# Reading a nanobody interface on the ribonuclease P protein

Target, the ribonuclease P protein component from Bacillota: MFELPRRRMLKRRNDFQRVYRKGRSLANRYFVLYVFESEELAGRVGFAAGKKLGCAVKRNRVKRLLRESYRLHQQELRPGVALLLVGRQAMLDVKCPVVEKAFISLGRKAGIFKKD

Starting nanobody (VHH): EVQLLESGGGEVQPGGSLRLSCAASGFTVEYYDMSWYRQAPGKQREWVSIILLEDFTFYAESVKGRFTISRDNAKNTLYLQMSSLRAEDTAVYYCARRAAGYGGWSPGAMDYWGQGTLVTVKP

The predicted pose of the binder on its target:
């Protein structure tokens, strides 16, 4: 199933801050991945794009690319983690297949996928 | 060689303001999470503020609303604007770079530190 309902989103500022503060971070050229081991927030995901990426249209495109990459692979994720994906400037110049490949690669390094 | 050099410390009256600077060399400050810590005499080093990639900022509760972290990527410099200073803000202030792949804002997550700059708020 590839639907990503709103209840699975990180919504509260305090929950974002917990992931930023306590989560481990890994990055590639395209985005930063925060991983927070938490039963309370397990299965939750957040997407962010900073103001320096440009206008709202550009920021929303970046978040949409990250969301789509996550949505397509969410069934492969192990339980017990909350994720936050933060887009970087290089994402302004790429399309969904590049971001998806980068997500799989960085997710493997971060250990967020099921082992089998 | 990675180096961090703090400046801007000094003596100030309660309610006063100071701006601390941290000049970075050997790396590009824009691509790292950068932080400020402080250590009062006889106490453990405590986290003050952090600026993350894409300029998201966070503050310790004790300084929220009074301190502002920022960076000037053209000058490769991190700043801490301090206002409404209190006696309890007296400490040596350090800038630090968070190591990639580490979690948390503890001192152990930082791979490089400056030598510190002393801020004294008079009683």
């Amino acid at each position: 199933m590839f639907e990503l309902p709103r209840r699975r989103m990180l919504k509260r500022r305090n929950d974002f801050q917990r992931v930023y503060r306590k989560g481990r971070s890994l990055a590639n050229r395209y985005f930063v991945l925060y991983v927070f081991e938490s039963e309370e927030l397990a299965g939750r995901v957040g997407f962010a794009a900073g103001k320096k990426l440009g206008c709202a249209v550009k920021r929303n495109r970046v978040k949409r690319l990250l969301r789509e990459s996550y949505r397509l692979h969410q069934q492969e994720l192990r339980p017990g983690v909350a994720l936050l994906l933060v887009g970087r400037q290089a994402m302004l110049d790429v399309k969904c297949p590049v971001v998806e490949k980068a997500f799989i690669s960085l997710g493997r390094k971060a250990g967020i996928f099921k082992k089998d | 060689e990675v180096q961090l050099l703090e400046s801007g410390g000094g003596e100030v009256q309660p309610g006063g303001s100071l701006r601390l600077s941290c000049a970075a060399s050997g790396f590009t400050v824009e691509y790292y999470d950068m932080s400020w810590y402080r250590q009062a005499p006889g106490k453990q080093r405590e986290w003050v503020s952090i600026i993350l990639l894409e300029d998201f900022t966070f503050y310790a509760e004790s300084v929220k609303g009074r301190f502002t972290i920022s960076r000037d990527n053209a000058k490769n410099t991190l700043y801490l604007q301090m206002s409404s200073l209190r006696a309890e803000d007296t400490a040596v202030y350090y800038c630090a770079r968070r190591a990639a792949g580490y979690g948390g804002w503890s001192p152990g997550a930082m791979d490089y530190w400056g030598q510190g700059t002393l801020v004294t708020v008079k009683p």

The site includes a target helix carrying Q17, Y20 and R21, and strands carrying S25, V32, Y34 and V86. The binder's CDR2 lies across both through L52, L53, E54, F56 and F58. In CDR3, G101 and G104 make backbone hydrogen bonds with target S25 and R21, respectively, while W105 rests on the helix. In CDR1, E30 forms a salt bridge with target K52.

Every verdict on binding is computed from a predicted structure, and nothing is measured. Numbering is sequential along each chain. Swaps are always in the binder, and each trial is compared with the parent, the best design so far.

## The CDR2 aromatics

Trial 1. Do D55Q and F56W together leave predicted binding intact?

Result: No, they impair it. In the parent, D55 grazes target K52, and F56 sits against target Y20, G50 and V86. The variant cannot be placed reliably. The lost charge or the larger ring could be responsible.

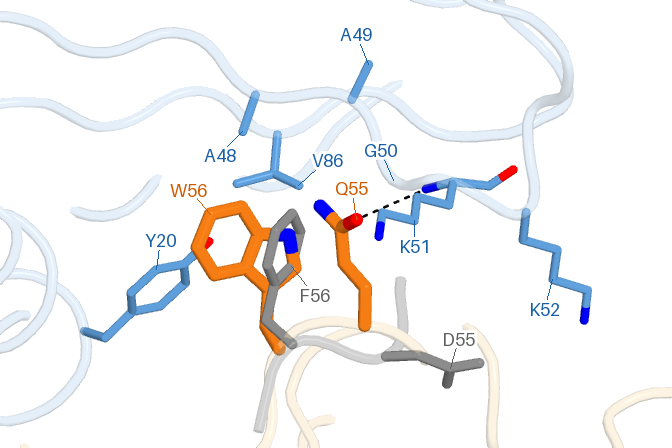
D55Q and F56W near target Y20, G50, K52 and V86, with old side chains gray, new ones orange and target residues blue. Here and below, any dashes link polar atoms that lie close in one sampled model; some don't hold up in repeat predictions, and the text doesn't count them.

Trial 2. What happens to predicted binding when the binder carries F58Y?

Result: It probably deteriorates. F58 rests on target Q17 and Y20, whereas the tyrosine variant has an uncertain pose. Tyrosine adds only a hydroxyl, which may lack room or a hydrogen-bonding partner here.

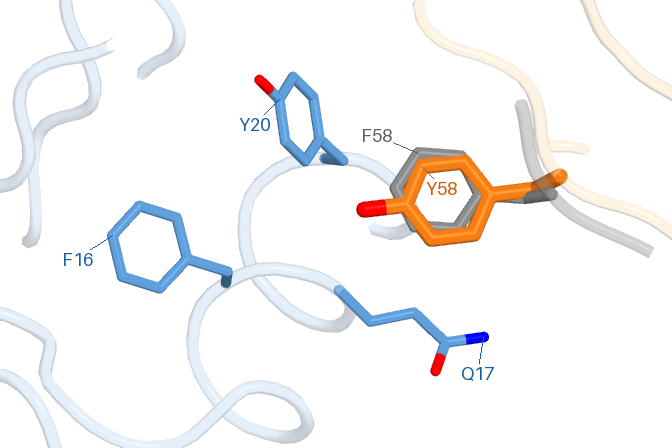
F58Y beside target F16, Q17 and Y20.

## CDR1 and CDR2 across the strands and helix

Trial 3. Classify predicted binding after D33H as increased, decreased or unchanged.

Result: Increased. D33 in CDR1 hardly reaches target S25 and Y34, while histidine hydrogen-bonds to both, plausibly because it extends farther. Binder E54 also gains a hydrogen bond to target Y34 and contact with target V32, and binder L53 meets target R88. This becomes the parent.

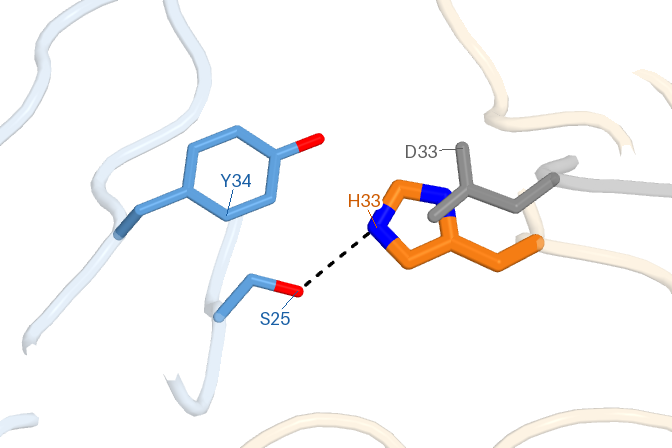
D33H beside target S25 and Y34.

Trial 4. Does modelled binding survive E54I with F56I?

Result: No, it is severely impaired. The parent's E54 lies against target V32, Y34 and V86 and hydrogen-bonds to that tyrosine, while F56 contacts target Y20. No dependable pose emerges. Isoleucine supplies neither a polar tip nor an aromatic face, but the two effects cannot be separated here.

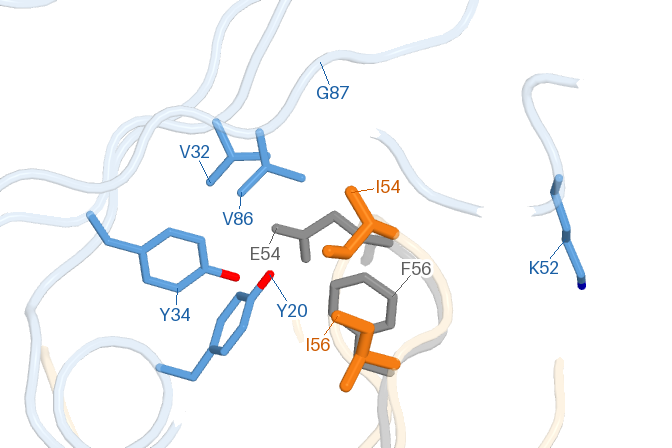
E54I and F56I near target Y20, V32, Y34 and V86.

Trial 5. What is expected of binding with F58V?

Result: It probably deteriorates sharply, and the pose becomes uncertain. Valine is likely too short to cover target Q17 and Y20 as the ring does, so hydrophobic character alone seems insufficient.

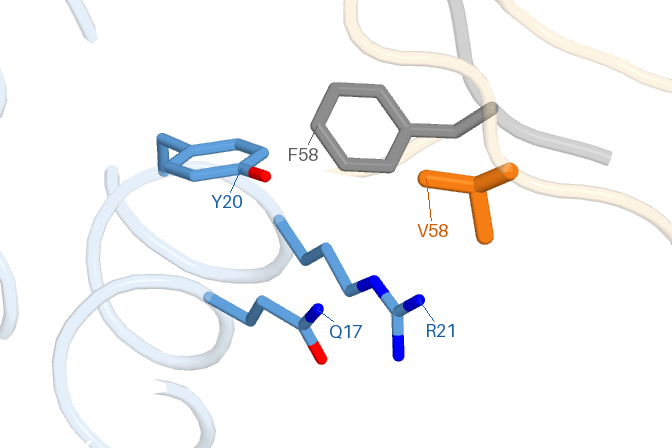
F58V beside target Q17, Y20 and R21.

Trial 6. Is computed binding increased, decreased or unchanged by H33F?

Result: Greatly decreased. H33 hydrogen-bonds to target S25 and Y34, which a phenyl ring cannot do, and the variant finds no convincing placement. Histidine's value therefore seems to lie in its nitrogens more than its bulk.

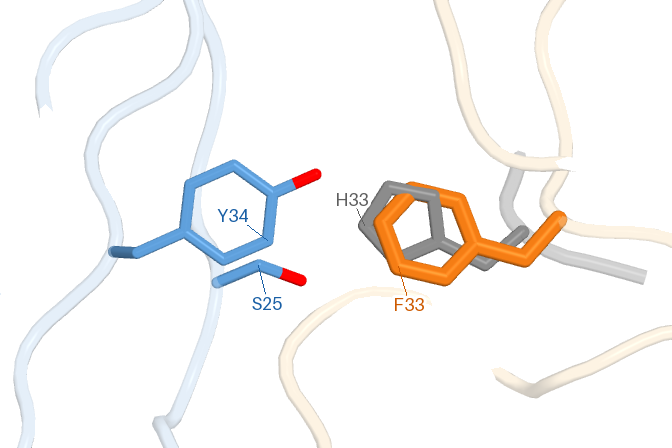
H33F beside target S25 and Y34.

## The CDR3 backbone

Trial 7. Does G101E leave predicted binding intact?

Result: No, it impairs it. G101 pairs backbone to backbone with target S25, and the variant's position is unresolved. Glycine may allow a close approach or a backbone turn that a side chain hinders.

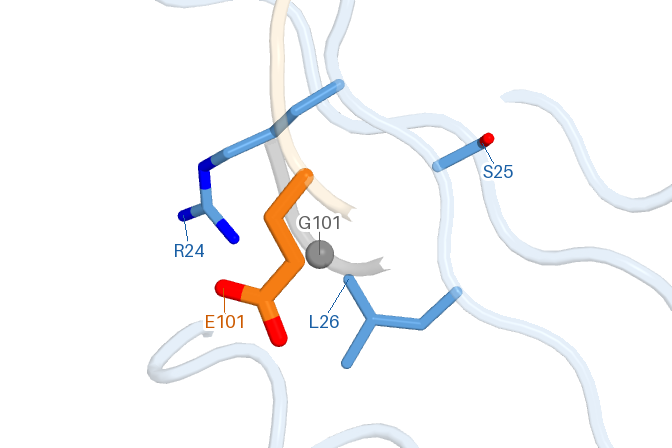
G101E near target R24, S25 and L26.

Trial 8. What happens to modelled binding with G101R?

Result: It probably deteriorates severely. Again, no reliable pose shows the pairing with target S25. Since both charges lose, a need for glycine's size or flexibility is plausible. The target's basic residues nearby may penalize arginine further.

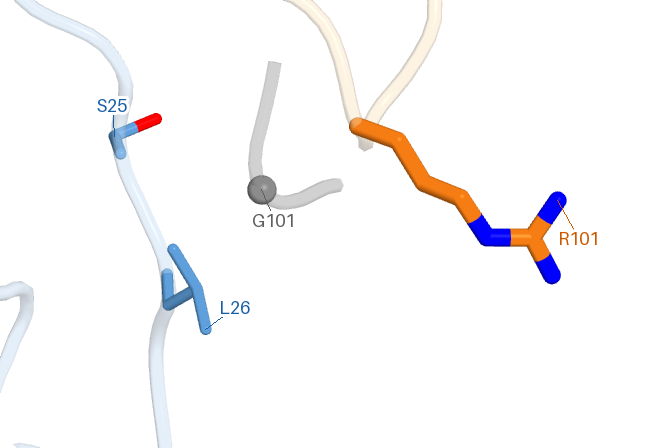
G101R near target S25 and L26.

## Packing in CDR2 and CDR3

Trial 9. Classify predicted binding with F58W: increased, decreased or unchanged?

Result: Essentially unchanged, so the parent stays. Tryptophan keeps the packing against target Y20 but loses target Q17. Binder Y102 gains a backbone hydrogen bond with target S25, while binder W105 comes off target Y20. These changes may cancel.

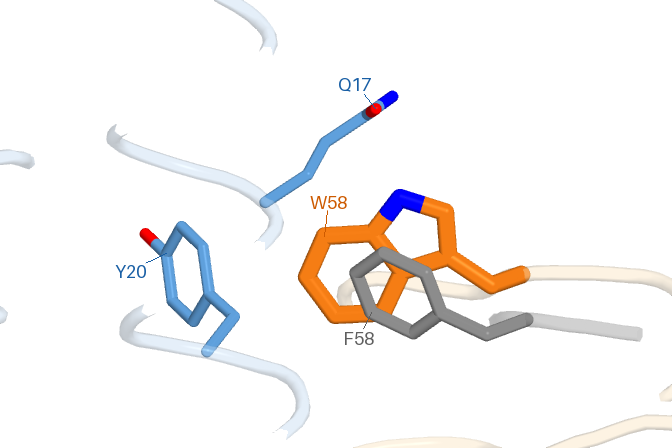
F58W beside target Q17 and Y20.

Trial 10. Does L53D preserve computed binding?

Result: No, it weakens it. L53 nestles against target V32 and R88, and the variant cannot be positioned with confidence. Although aspartate could in principle pair with arginine, this spot appears to prefer nonpolar contact with valine and the arginine's stem.

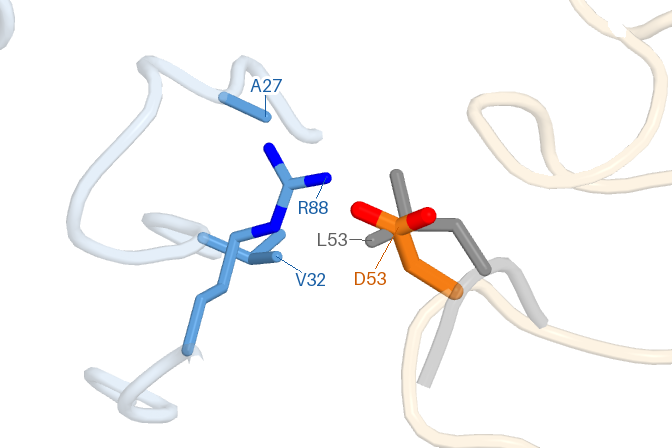
L53D laid onto the parent's pose, near target A27, V32 and R88.

Trial 11. How does predicted binding respond to G103M?

Result: It probably deteriorates. G103 only skims target K22, G23 and R24, and the variant's pose is uncertain, so contacts explain little. Methionine may crowd or reshape the loop.

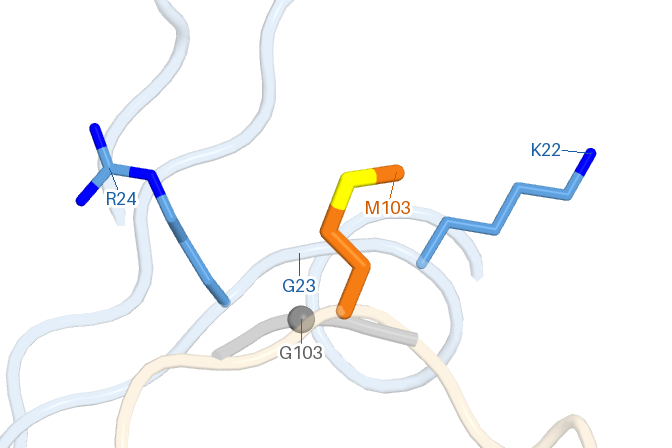
G103M near target K22, G23 and R24.

Trial 12. Is modelled binding increased, decreased or unchanged by E54Y?

Result: Greatly decreased, with no trustworthy pose. E54 fits against target V32, Y34 and V86, and a bulky ring may disrupt both that fit and the hydrogen bond to target Y34. Trial 4 is consistent with this preference for glutamate.

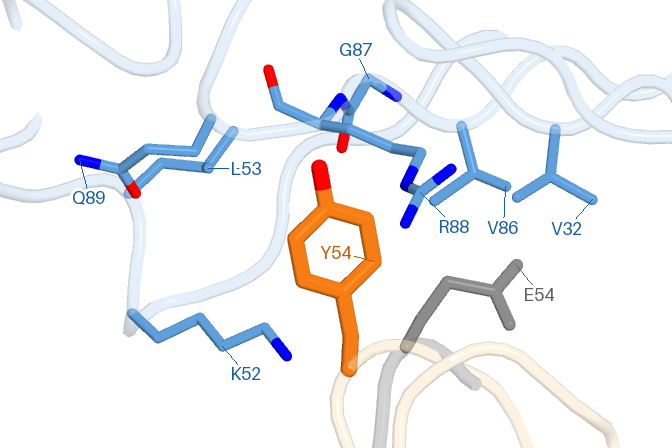
E54Y laid onto the parent's pose, near target V32, V86 and R88.

## CDR3 between strand and helix

Trial 13. Do Y102E and W105F together leave predicted binding intact?

Result: Yes, and they improve it. Y102 brushes target R24 and S25, whereas E102 makes a backbone hydrogen bond with that serine. W105 contacts target Y20 and R21, and F105 keeps only the arginine. Binder L52 and F58 gain packing against target Y34 and R21, respectively, though binder H33 loses its bond to target Y34. Neither swap can be credited alone, and both are carried forward.

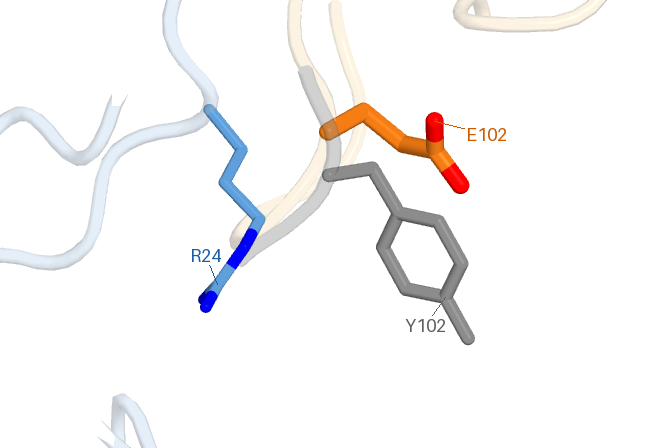
Y102E beside target R24.

Trial 14. What happens to computed binding when the binder carries G104E?

Result: It probably deteriorates steeply. In this parent, glycine lightly touches target R21, K22 and G23, and glutamate grazes only the first. So small a difference does not explain the drop. The loop may need a conformation that glycine adopts more easily.

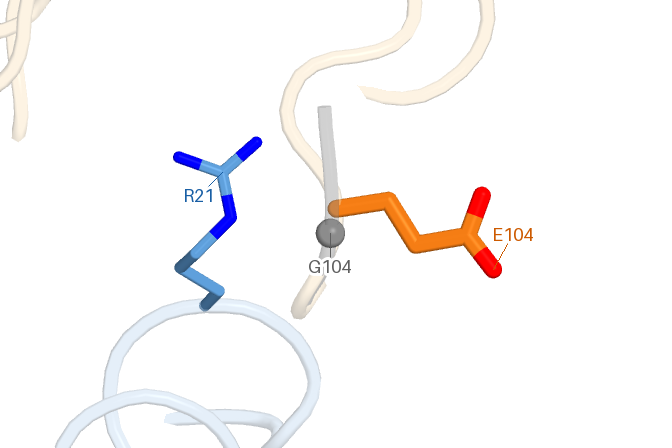
G104E beside target R21.

## Contacts around the three loops

Trial 15. Classify predicted binding with E30Y plus A100Y as increased, decreased or unchanged.

Result: Increased. E30, by now only brushing target R88, gives way to a tyrosine against target G50. A100 scarcely meets target S25 and L26, while Y100 covers target S25, A27 and V32.

The pose shifts. Binder T28 reaches target K52, and binder Y31 contacts target V86 and hydrogen-bonds to the backbone of target G87. Binder H33, L52 and L53 lose their respective interactions with target S25, Y34 and V32. The larger side chains may fill unused space, though their separate contributions are unknown. Both enter the parent.

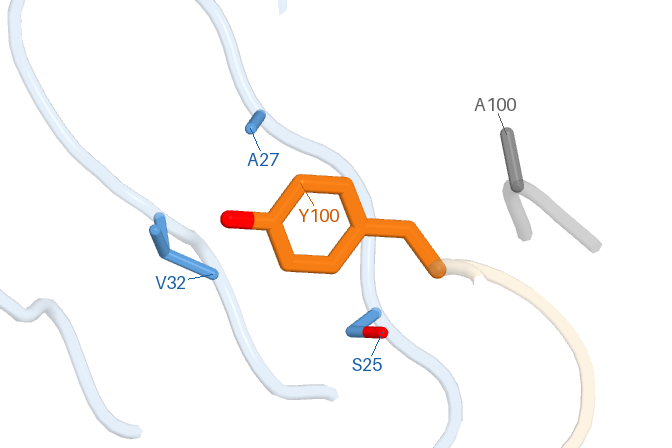
A100Y near target S25, A27 and V32.

Trial 16. Does F56I leave modelled binding intact?

Result: Yes, and it improves it. In this parent, F56 lies against target R13, F16, Q17 and Y20, and isoleucine keeps only the last. The pose shifts again: binder Y30 leaves target G50 for packing and a backbone hydrogen bond with target R88, and binder H33 regains its bond to target S25. Binder T28 and Y31 lose their packing against target K52 and V86.

The smaller side chain may let the binder settle better. The loss in trial 4 could thus reflect E54I, the different parent, or both. I56 is kept.

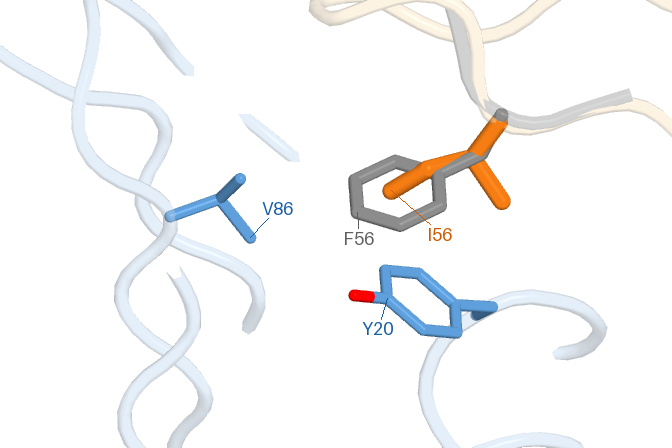
F56I near target Y20 and V86, with the old binder laid onto the new pose.

Trial 17. What happens to predicted binding with E102H?

Result: It probably deteriorates. Both residues make the backbone hydrogen bond with target S25, so that contact cannot explain the difference. Glutamate's charge may better complement nearby target R24.

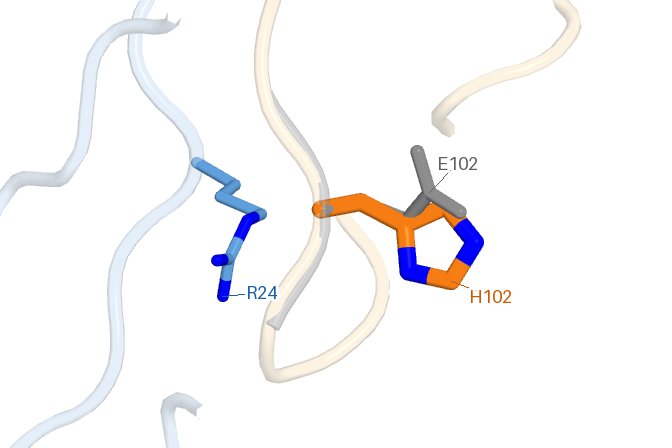
E102H beside target R24.

## What the target wants

The best design comes from trial 16 and carries E30Y, D33H, F56I, A100Y, Y102E and W105F. It is predicted to bind far better than the start, with a confidently modelled interface.

Final sequence: EVQLLESGGGEVQPGGSLRLSCAASGFTVYYYHMSWYRQAPGKQREWVSIILLEDITFYAESVKGRFTISRDNAKNTLYLQMSSLRAEDTAVYYCARRAYGEGGFSPGAMDYWGQGTLVTVKP

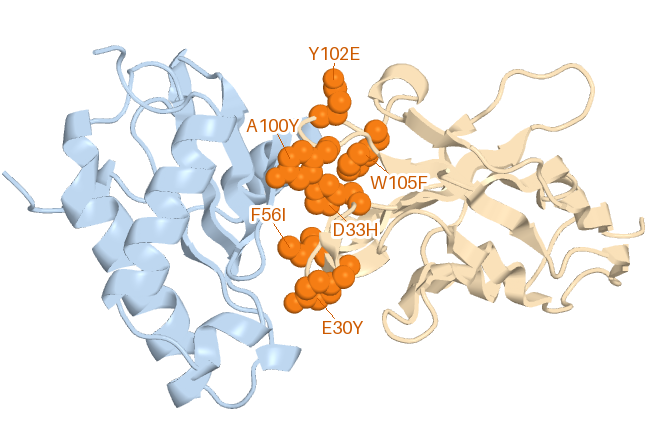
The final complex, with the target pale blue, the binder pale orange and side chains that differ from the start as orange spheres.

Along the target strand around S25, the predictions favor hydrogen bonding. Binder H33 and R98 bond to that serine, as do the backbones of binder G101 and E102. Binder Y100, introduced together with Y30, rests on target L26 and bonds to the backbone of target A27.

On the target helix around Y20 and R21, they favor hydrophobic cover from binder L52, I56, F58 and F105. Position 58 does best with phenylalanine or tryptophan, while isoleucine suits position 56 in the final setting.

Across the remaining surface, they favor binder L53 against target V32, with binder Y30 on target R88 and binder Y31 on target N28 and R29. Acidic binder residues E54 and D55 form salt bridges with target R88 and K52, respectively.

In the binder, the predictions argue against large replacements for glycines 101, 103 and 104, phenylalanine at 33, aspartate at 53, tyrosine at 54, valine or tyrosine at 58, and histidine at 102.